Student: The target is a VapC family toxin of a type II toxin-antitoxin system, from Spirosomataceae.

Target sequence: MGKAYLIDTSAYSKYLSGLLLPDKLDLMAETVEMNPIISVITRIELLSWVAVVKEVEASVREFITVSSVLSLDEPVILQTIRLRRQYRSVKLPDAIIAATALVYDFTLLPTNDSDFQKIDGLNYQSLSK

Starting minibinder: MKKLFREFLRLLSEARANGFTEESVDELESLAEELGKDDPELYNFLMENIEAAQKGEPPKTFR

Co-folded model of the target and the binder:
């Protein structure tokens, strides 16, 4: 059973902007081309942003279309509440994404490690280093 | 995503990491021309990305 990644919003936006280091960009490209998995929060955030050109807009919409988009169901909600009570500085969108990774036992792909590194039990593979 | 757009992003990442040469700028500009040949807005966006990267600045991808 291979490693399953949950793609964070910032990871995908930096991918589209060419801001990931070469080896991290390669990992992201491979992940995007295979069964990508995202939180519903990431779907909302990406579609809320206004792309400056149609190619970026099309890339975002295609990415969401081919992704497994995970809902905010009861297990994720309960885990989010638990994280927010235990880690008072973690913002709600990040808590939902972390909770999703924990509930599904996915490895998170973030670019903002400091927001997630304090969370015990969360597996992540940094795209910023 | 179009394969050429992915190739553009890969070359841009390499140039940001390793430094720009005349050859790397020429390659990036050639890709921008091909991707934007019937799409002037895309062409301008890609050329702006090359310029921003040469200055060490992030591109503007979203408003």
């Amino acid at each position: 059973m291979g490693k399953a990644y949950l793609i964070d919003t910032s990871a995908y936006s930096k991918y589209l902007s060419g801001l990931l280091l070469p080896d991290k960009l390669d990992l992201m490209a491979e992940t995007v081309e295979m069964n990508p998995i995202i939180s519903v929060i990431t779907r909302i955030e990406l579609l809320s942003w206004v792309a400056v050109v149609k190619e970026v807009e099309a890339s975002v919409r295609e990415f969401i279309t081919v992704s497994s988009v995970l809902s905010l169901d009861e297990p994720v909600i309960l885990q989010t509440i638990r994280l927010r009570r235990q880690y008072r500085s973690v913002k709600l969108p990040d808590a939902i994404i972390a909770a999703t990774a924990l509930v599904y036992d996915f490895t998170l792909l973030p670019t903002n490690d400091s927001d997630f590194q304090k969370i015990d039990g969360l597996n992540y593979q940094s795209l910023s280093k | 995503m179009k394969k050429l757009f992915r190739e553009f992003l890969r070359l841009l990442s390499e140039a940001r990491a390793n430094g720009f040469t005349e050859e790397s700028v020429d390659e990036l500009e050639s890709l921008a021309e091909e991707l934007g040949k019937d799409d002037p807005e895309l062409y301008n966006f890609l050329m702006e990305n090359i310029e921003a990267a040469q200055k060490g600045e992030p591109p503007k991808t979203f408003r």

Tutor: Every structure and binding outcome here is computed rather than measured.

Student: In the first trial, should I expect alanine in place of the binder's Glu14, with tryptophan in place of Phe62, to change binding?

Tutor: Yes, predicted binding is far worse. Glu14 rests against the target's Pro22, and Phe62 nestles among its Trp49, Val50, Ala51, Val56 and Val60. The variant has no reliable pose. Tryptophan may be too bulky, but either mutation could be responsible.

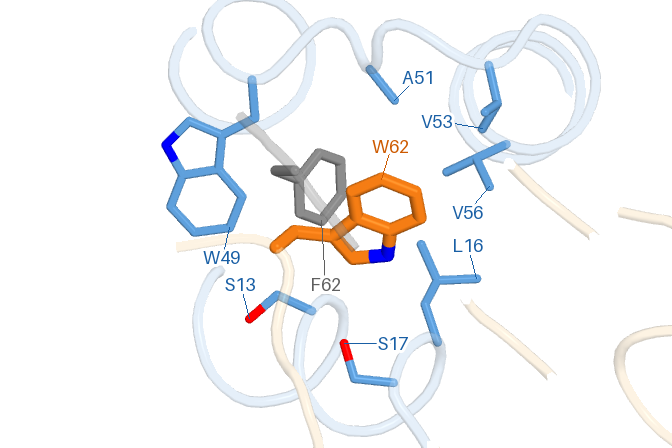
Tryptophan in place of Phe62 near the target's Trp49 and Val56, with the old side chain gray, the new one orange and target residues blue. In every panel, a dashed line is a polar contact in that particular model; some don't hold up in repeat predictions, and the text doesn't count them.

Student: Do isoleucine in place of Phe5, threonine in place of Arg16 and aspartate in place of Pro58 enhance affinity?

Tutor: No, predicted affinity is greatly diminished. Phe5 lies against the target's Glu55 and Arg16 against its Leu19, while Pro58 has no lasting contact. Shorter side chains may fail to reach, though no trustworthy complex emerges to show it.

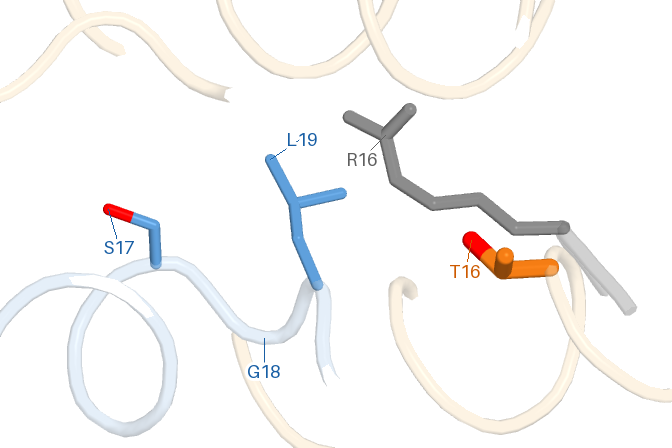
Threonine in place of Arg16, near the target's Gly18 and Leu19.

Student: Does leucine in place of Lys60 improve binding, or is it a liability?

Tutor: It's a severe predicted liability. This loop lysine only grazes the target's Val52, so its contacts don't explain why the docking becomes uncertain.

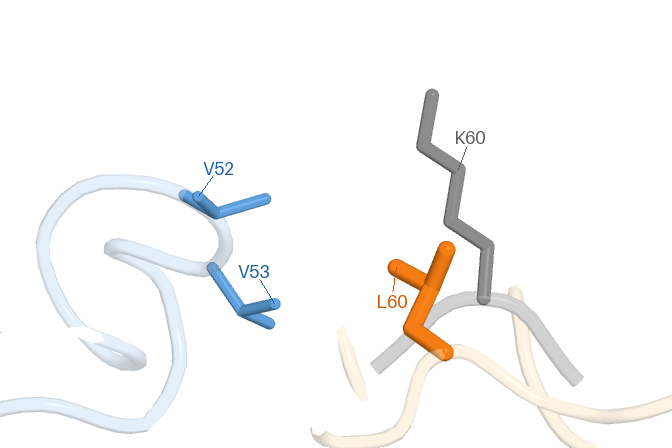
Leucine in place of Lys60, near the target's Val52 and Val53.

Student: Should I expect phenylalanine in place of Leu42 to leave binding intact?

Tutor: It changes predicted binding for the better, and becomes the baseline. From the third helix, leucine touches the target's Glu55. The larger ring also reaches its Val53, plausibly burying more nonpolar surface, although the binder's Met1 loses the target's Tyr15.

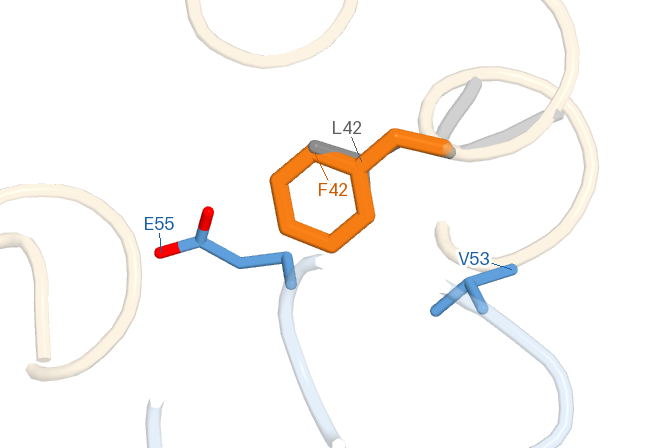
Phenylalanine in place of Leu42, beside the target's Val53 and Glu55.

Student: Does the variant with tyrosine in place of Ser13 show enhanced affinity?

Tutor: No, computed affinity drops sharply. This first-helix serine hydrogen-bonds to the backbone of the target's Leu20. Tyrosine yields no dependable pose, probably because its ring cannot fit where a small hydroxyl does.

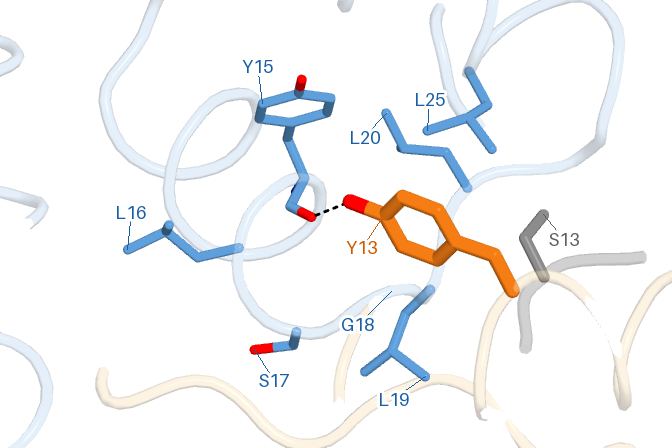
Tyrosine in place of Ser13, near the target's Leu19 and Leu20.

Student: Do methionine in place of Leu9 and tyrosine in place of Phe62 help or hurt?

Tutor: They hurt predicted binding badly. Leu9 meets the target's Leu16, and Phe62 fills a largely nonpolar site. The variant cannot be placed reliably. Burying tyrosine's hydroxyl could be costly, but methionine may contribute.

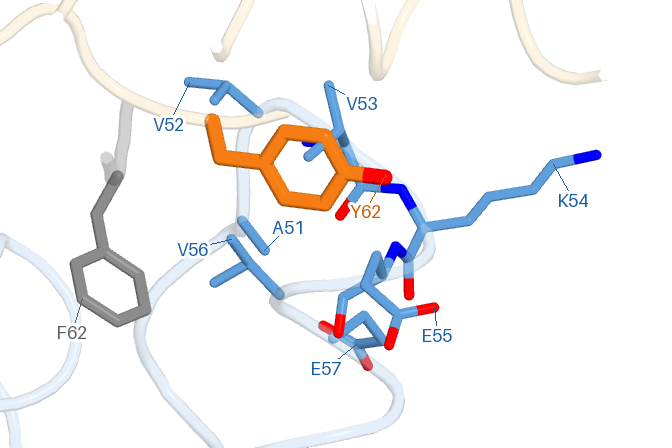
Tyrosine in place of Phe62, overlaid on the earlier pose near the target's Val52 and Val56.

Student: Should I expect methionine in place of both Phe5 and Phe42 to change binding?

Tutor: Yes, the prediction is much worse. Both rings lean on the target's Glu55, and Phe42 also on its Val53. Flexible chains may replace those flat surfaces poorly, but the pose is uncertain and the two effects are inseparable.

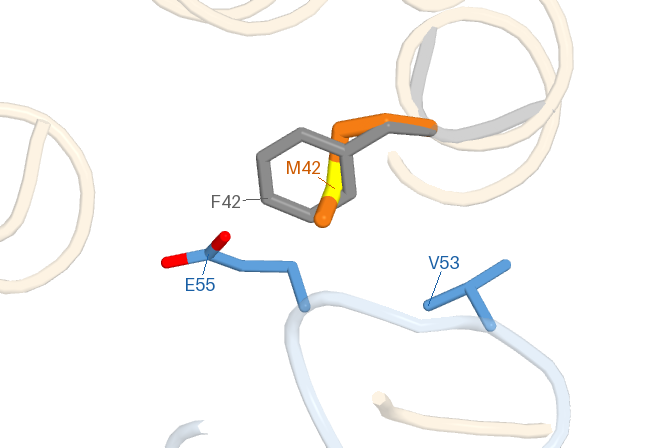
Methionine in place of Phe42, overlaid on the earlier pose beside the target's Val53 and Glu55.

Student: Does glutamine in place of Arg10 enhance affinity?

Tutor: No, predicted affinity is comparable, so arginine stays. Both residues rest on the target's Leu25, suggesting that the side chain's carbon stretch matters more than its charge.

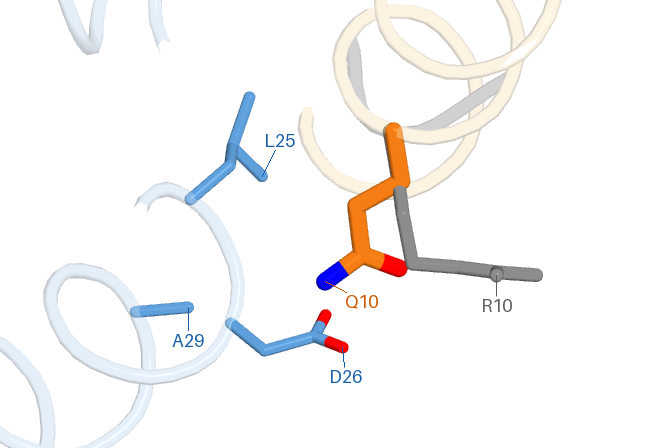
Glutamine in place of Arg10, near the target's Leu25 and Asp26.

Student: Are threonine in place of Pro58 and tyrosine in place of Phe62 an improvement or a liability?

Tutor: A liability, by prediction. Threonine, like proline, only brushes the target's Leu19. Tyrosine leaves the target's Val50, Ala51, Val56 and Val60 for its Lys14 and Leu19, and its backbone hydrogen-bonds to the target's Trp49. Other contacts shift too. Leaving the nonpolar site may be the cost, though tyrosine isn't tested alone.

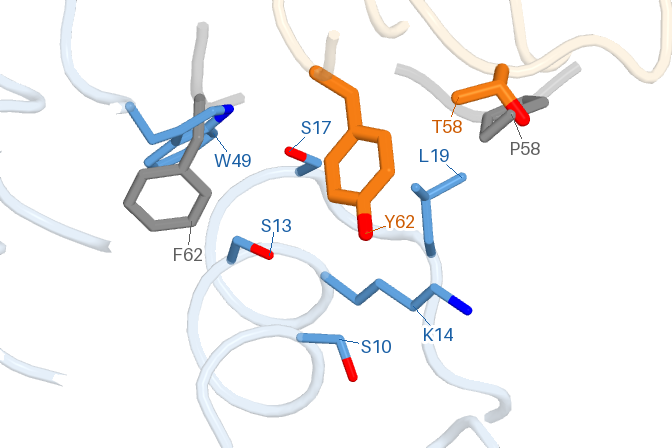
Tyrosine in place of Phe62 and threonine in place of Pro58, with the old binder overlaid on the new pose near the target's Lys14, Leu19 and Trp49.

Student: Should I expect methionine in place of both Glu14 and Ala17, with glutamine in place of Thr61, to leave binding intact?

Tutor: No, modelled binding is far worse. Glu14 and Ala17 touch the target's Pro22. Thr61 hydrogen-bonds to its Ser17, pairs backbones with its Val52 and contacts its Val56. Glutamine might disrupt that close fit, but no credible pose singles out a cause.

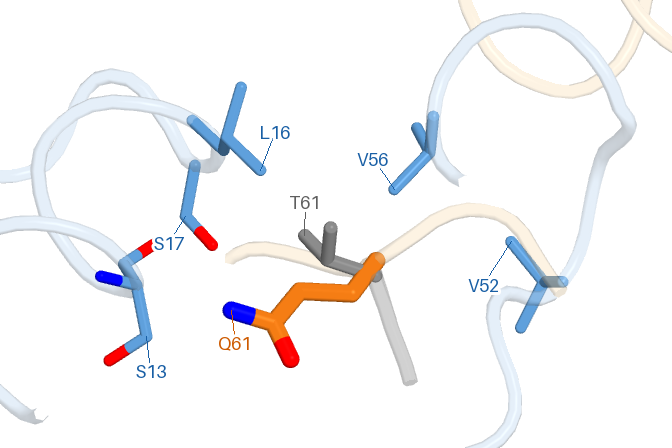
Glutamine in place of Thr61, overlaid on the earlier pose near the target's Ser17, Val52 and Val56.

Student: Does the variant with lysine in place of Phe42 show enhanced affinity?

Tutor: No, it is predicted to be much weaker. Lysine could in principle pair with the target's Glu55, yet no convincing complex forms. Nonpolar coverage of the target's Val53 seems more valuable.

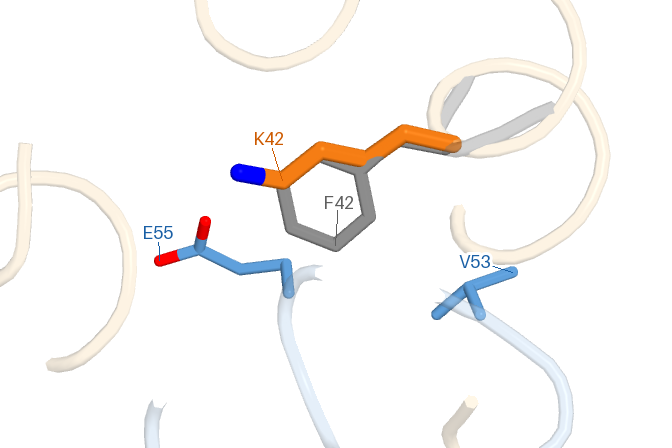
Lysine in place of Phe42, overlaid on the earlier pose beside the target's Val53 and Glu55.

Student: Does isoleucine in place of Phe45 improve binding?

Tutor: It's a major predicted liability. From the third helix, Phe45 covers the target's Val52, Val53 and Val56. Isoleucine is also hydrophobic but leaves the pose unresolved, perhaps because branching near the backbone fits poorly here.

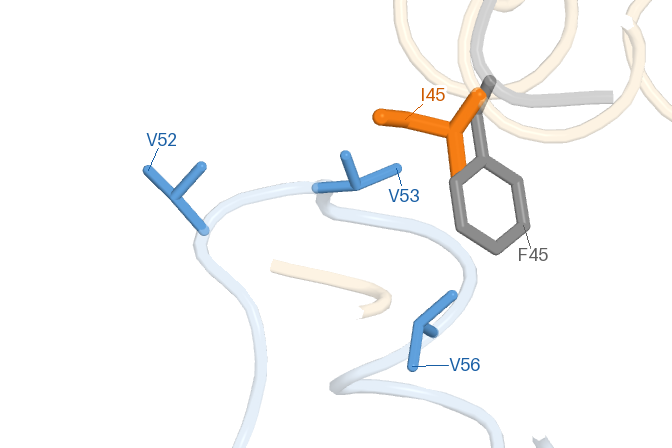
Isoleucine in place of Phe45, near the target's Val52, Val53 and Val56.

Student: Should I expect alanine in place of both Leu35 and Pro58 to change binding?

Tutor: Yes, for the better in the prediction, and both join the baseline. Position 35 has no lasting target contact either way. Ala58 settles against the target's Leu19, which proline only skims, though the binder's Arg16 loses that contact. A more flexible loop may help, but neither mutation is isolated.

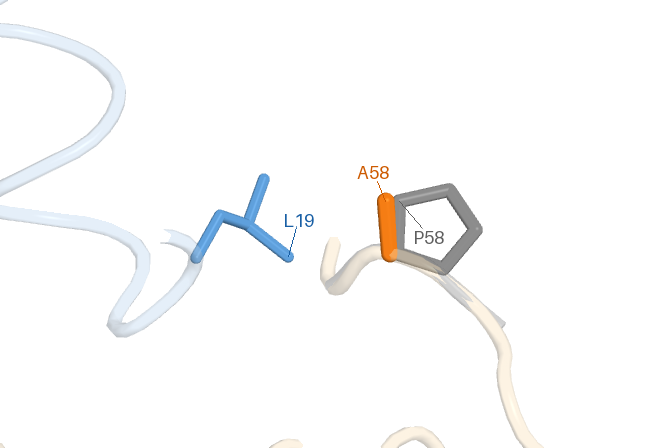
Alanine in place of Pro58, beside the target's Leu19.

Student: Do glutamate in place of Ala17 and aspartate in place of Phe62 enhance affinity?

Tutor: No, computed affinity falls steeply. Glutamate keeps alanine's contact with the target's Pro22, but aspartate gives up the ring's packing and scarcely reaches its Trp49. The binder's Thr61 also loses the target's Ser17 and Val56. A small charged group in a greasy site is the likelier cause.

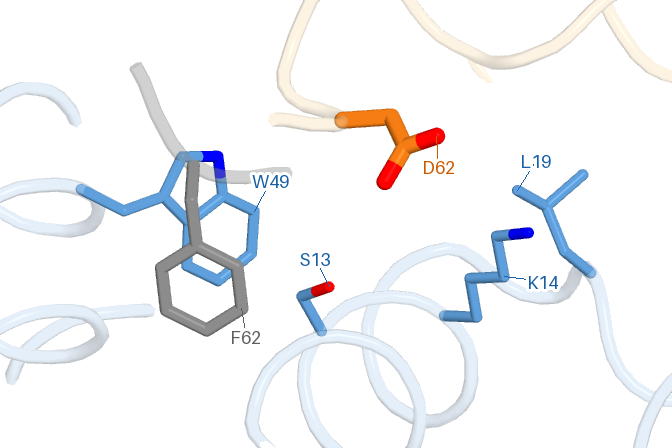
Aspartate in place of Phe62, with the old binder overlaid on the new pose near the target's Lys14 and Trp49.

Student: Do serine in place of Lys2 and isoleucine in place of Leu31 help or hurt?

Tutor: Neither; they're predicted to be neutral and aren't kept. Lysine's salt bridge to the target's Glu55 gives way to hydrogen bonds from serine's side chain and backbone, apparently an even trade. Position 31 stays off the interface.

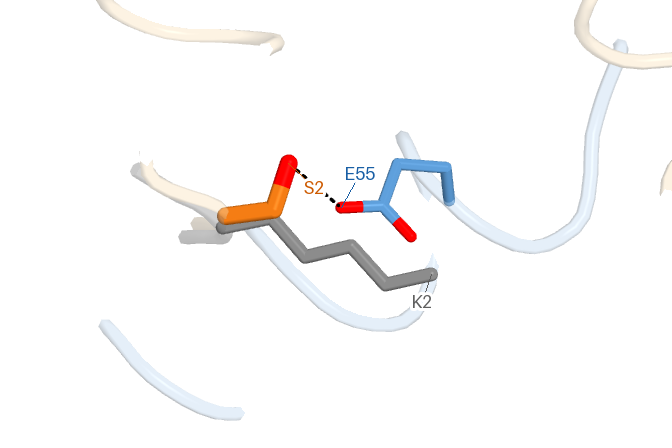
Serine in place of Lys2, beside the target's Glu55.

Student: Should I expect serine in place of Lys2, alanine in place of Leu11 and leucine in place of Phe45 to change binding?

Tutor: Yes, predicted binding improves, and all three are kept. Serine again hydrogen-bonds to the target's Glu55, and position 11 has no steady contact. Leu45 retains only the target's Val53, while the binder's Met1 and Phe5 gain its Leu16. Leucine branches farther out than isoleucine and may allow the binder to resettle, but the credit can't be assigned.

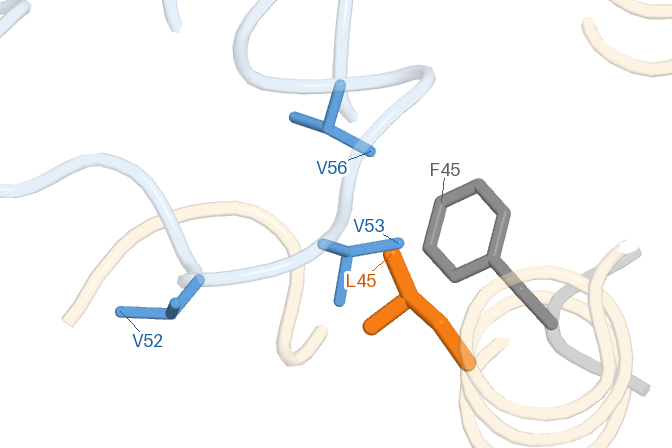
Leucine in place of Phe45, near the target's Val52, Val53 and Val56.

Student: Which design is best overall?

Tutor: This last one, predicted to bind far better than the start. It carries Ser2, Ala11, Ala35, Phe42, Leu45 and Ala58.

Final sequence: MSKLFREFLRALSEARANGFTEESVDELESLAEEAGKDDPEFYNLLMENIEAAQKGEAPKTFR

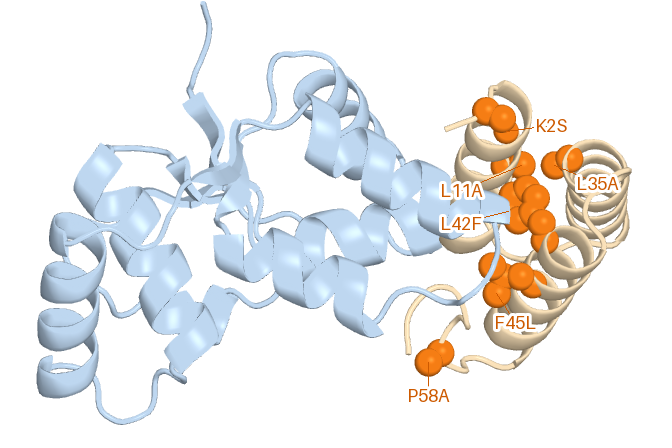
The final complex, with the target pale blue, the binder pale orange and side chains that differ from the start as orange spheres.

Student: What does this target want from a binder?

Tutor: The predictions favor nonpolar packing supported by close hydrogen bonds. The binder's Phe62 sits among the target's Leu16, Leu46, Trp49, Val50 and Val60, while Phe42 and Leu45 cover its Val53. The binder's Met1, Phe5 and Leu9 gather on the target's Leu16. Small, polar Ser13 bonds to the target's Leu20 backbone, and the backbones of Thr61 and Arg63 pair with its Ala51 and Trp49. Charge appears optional at binder positions 2 and 10.

The predictions disfavor tyrosine at binder position 13, lysine at 42, isoleucine at 45 and leucine at 60. Every variant replacing Phe5 or Phe62 also fares worse, although always alongside other mutations.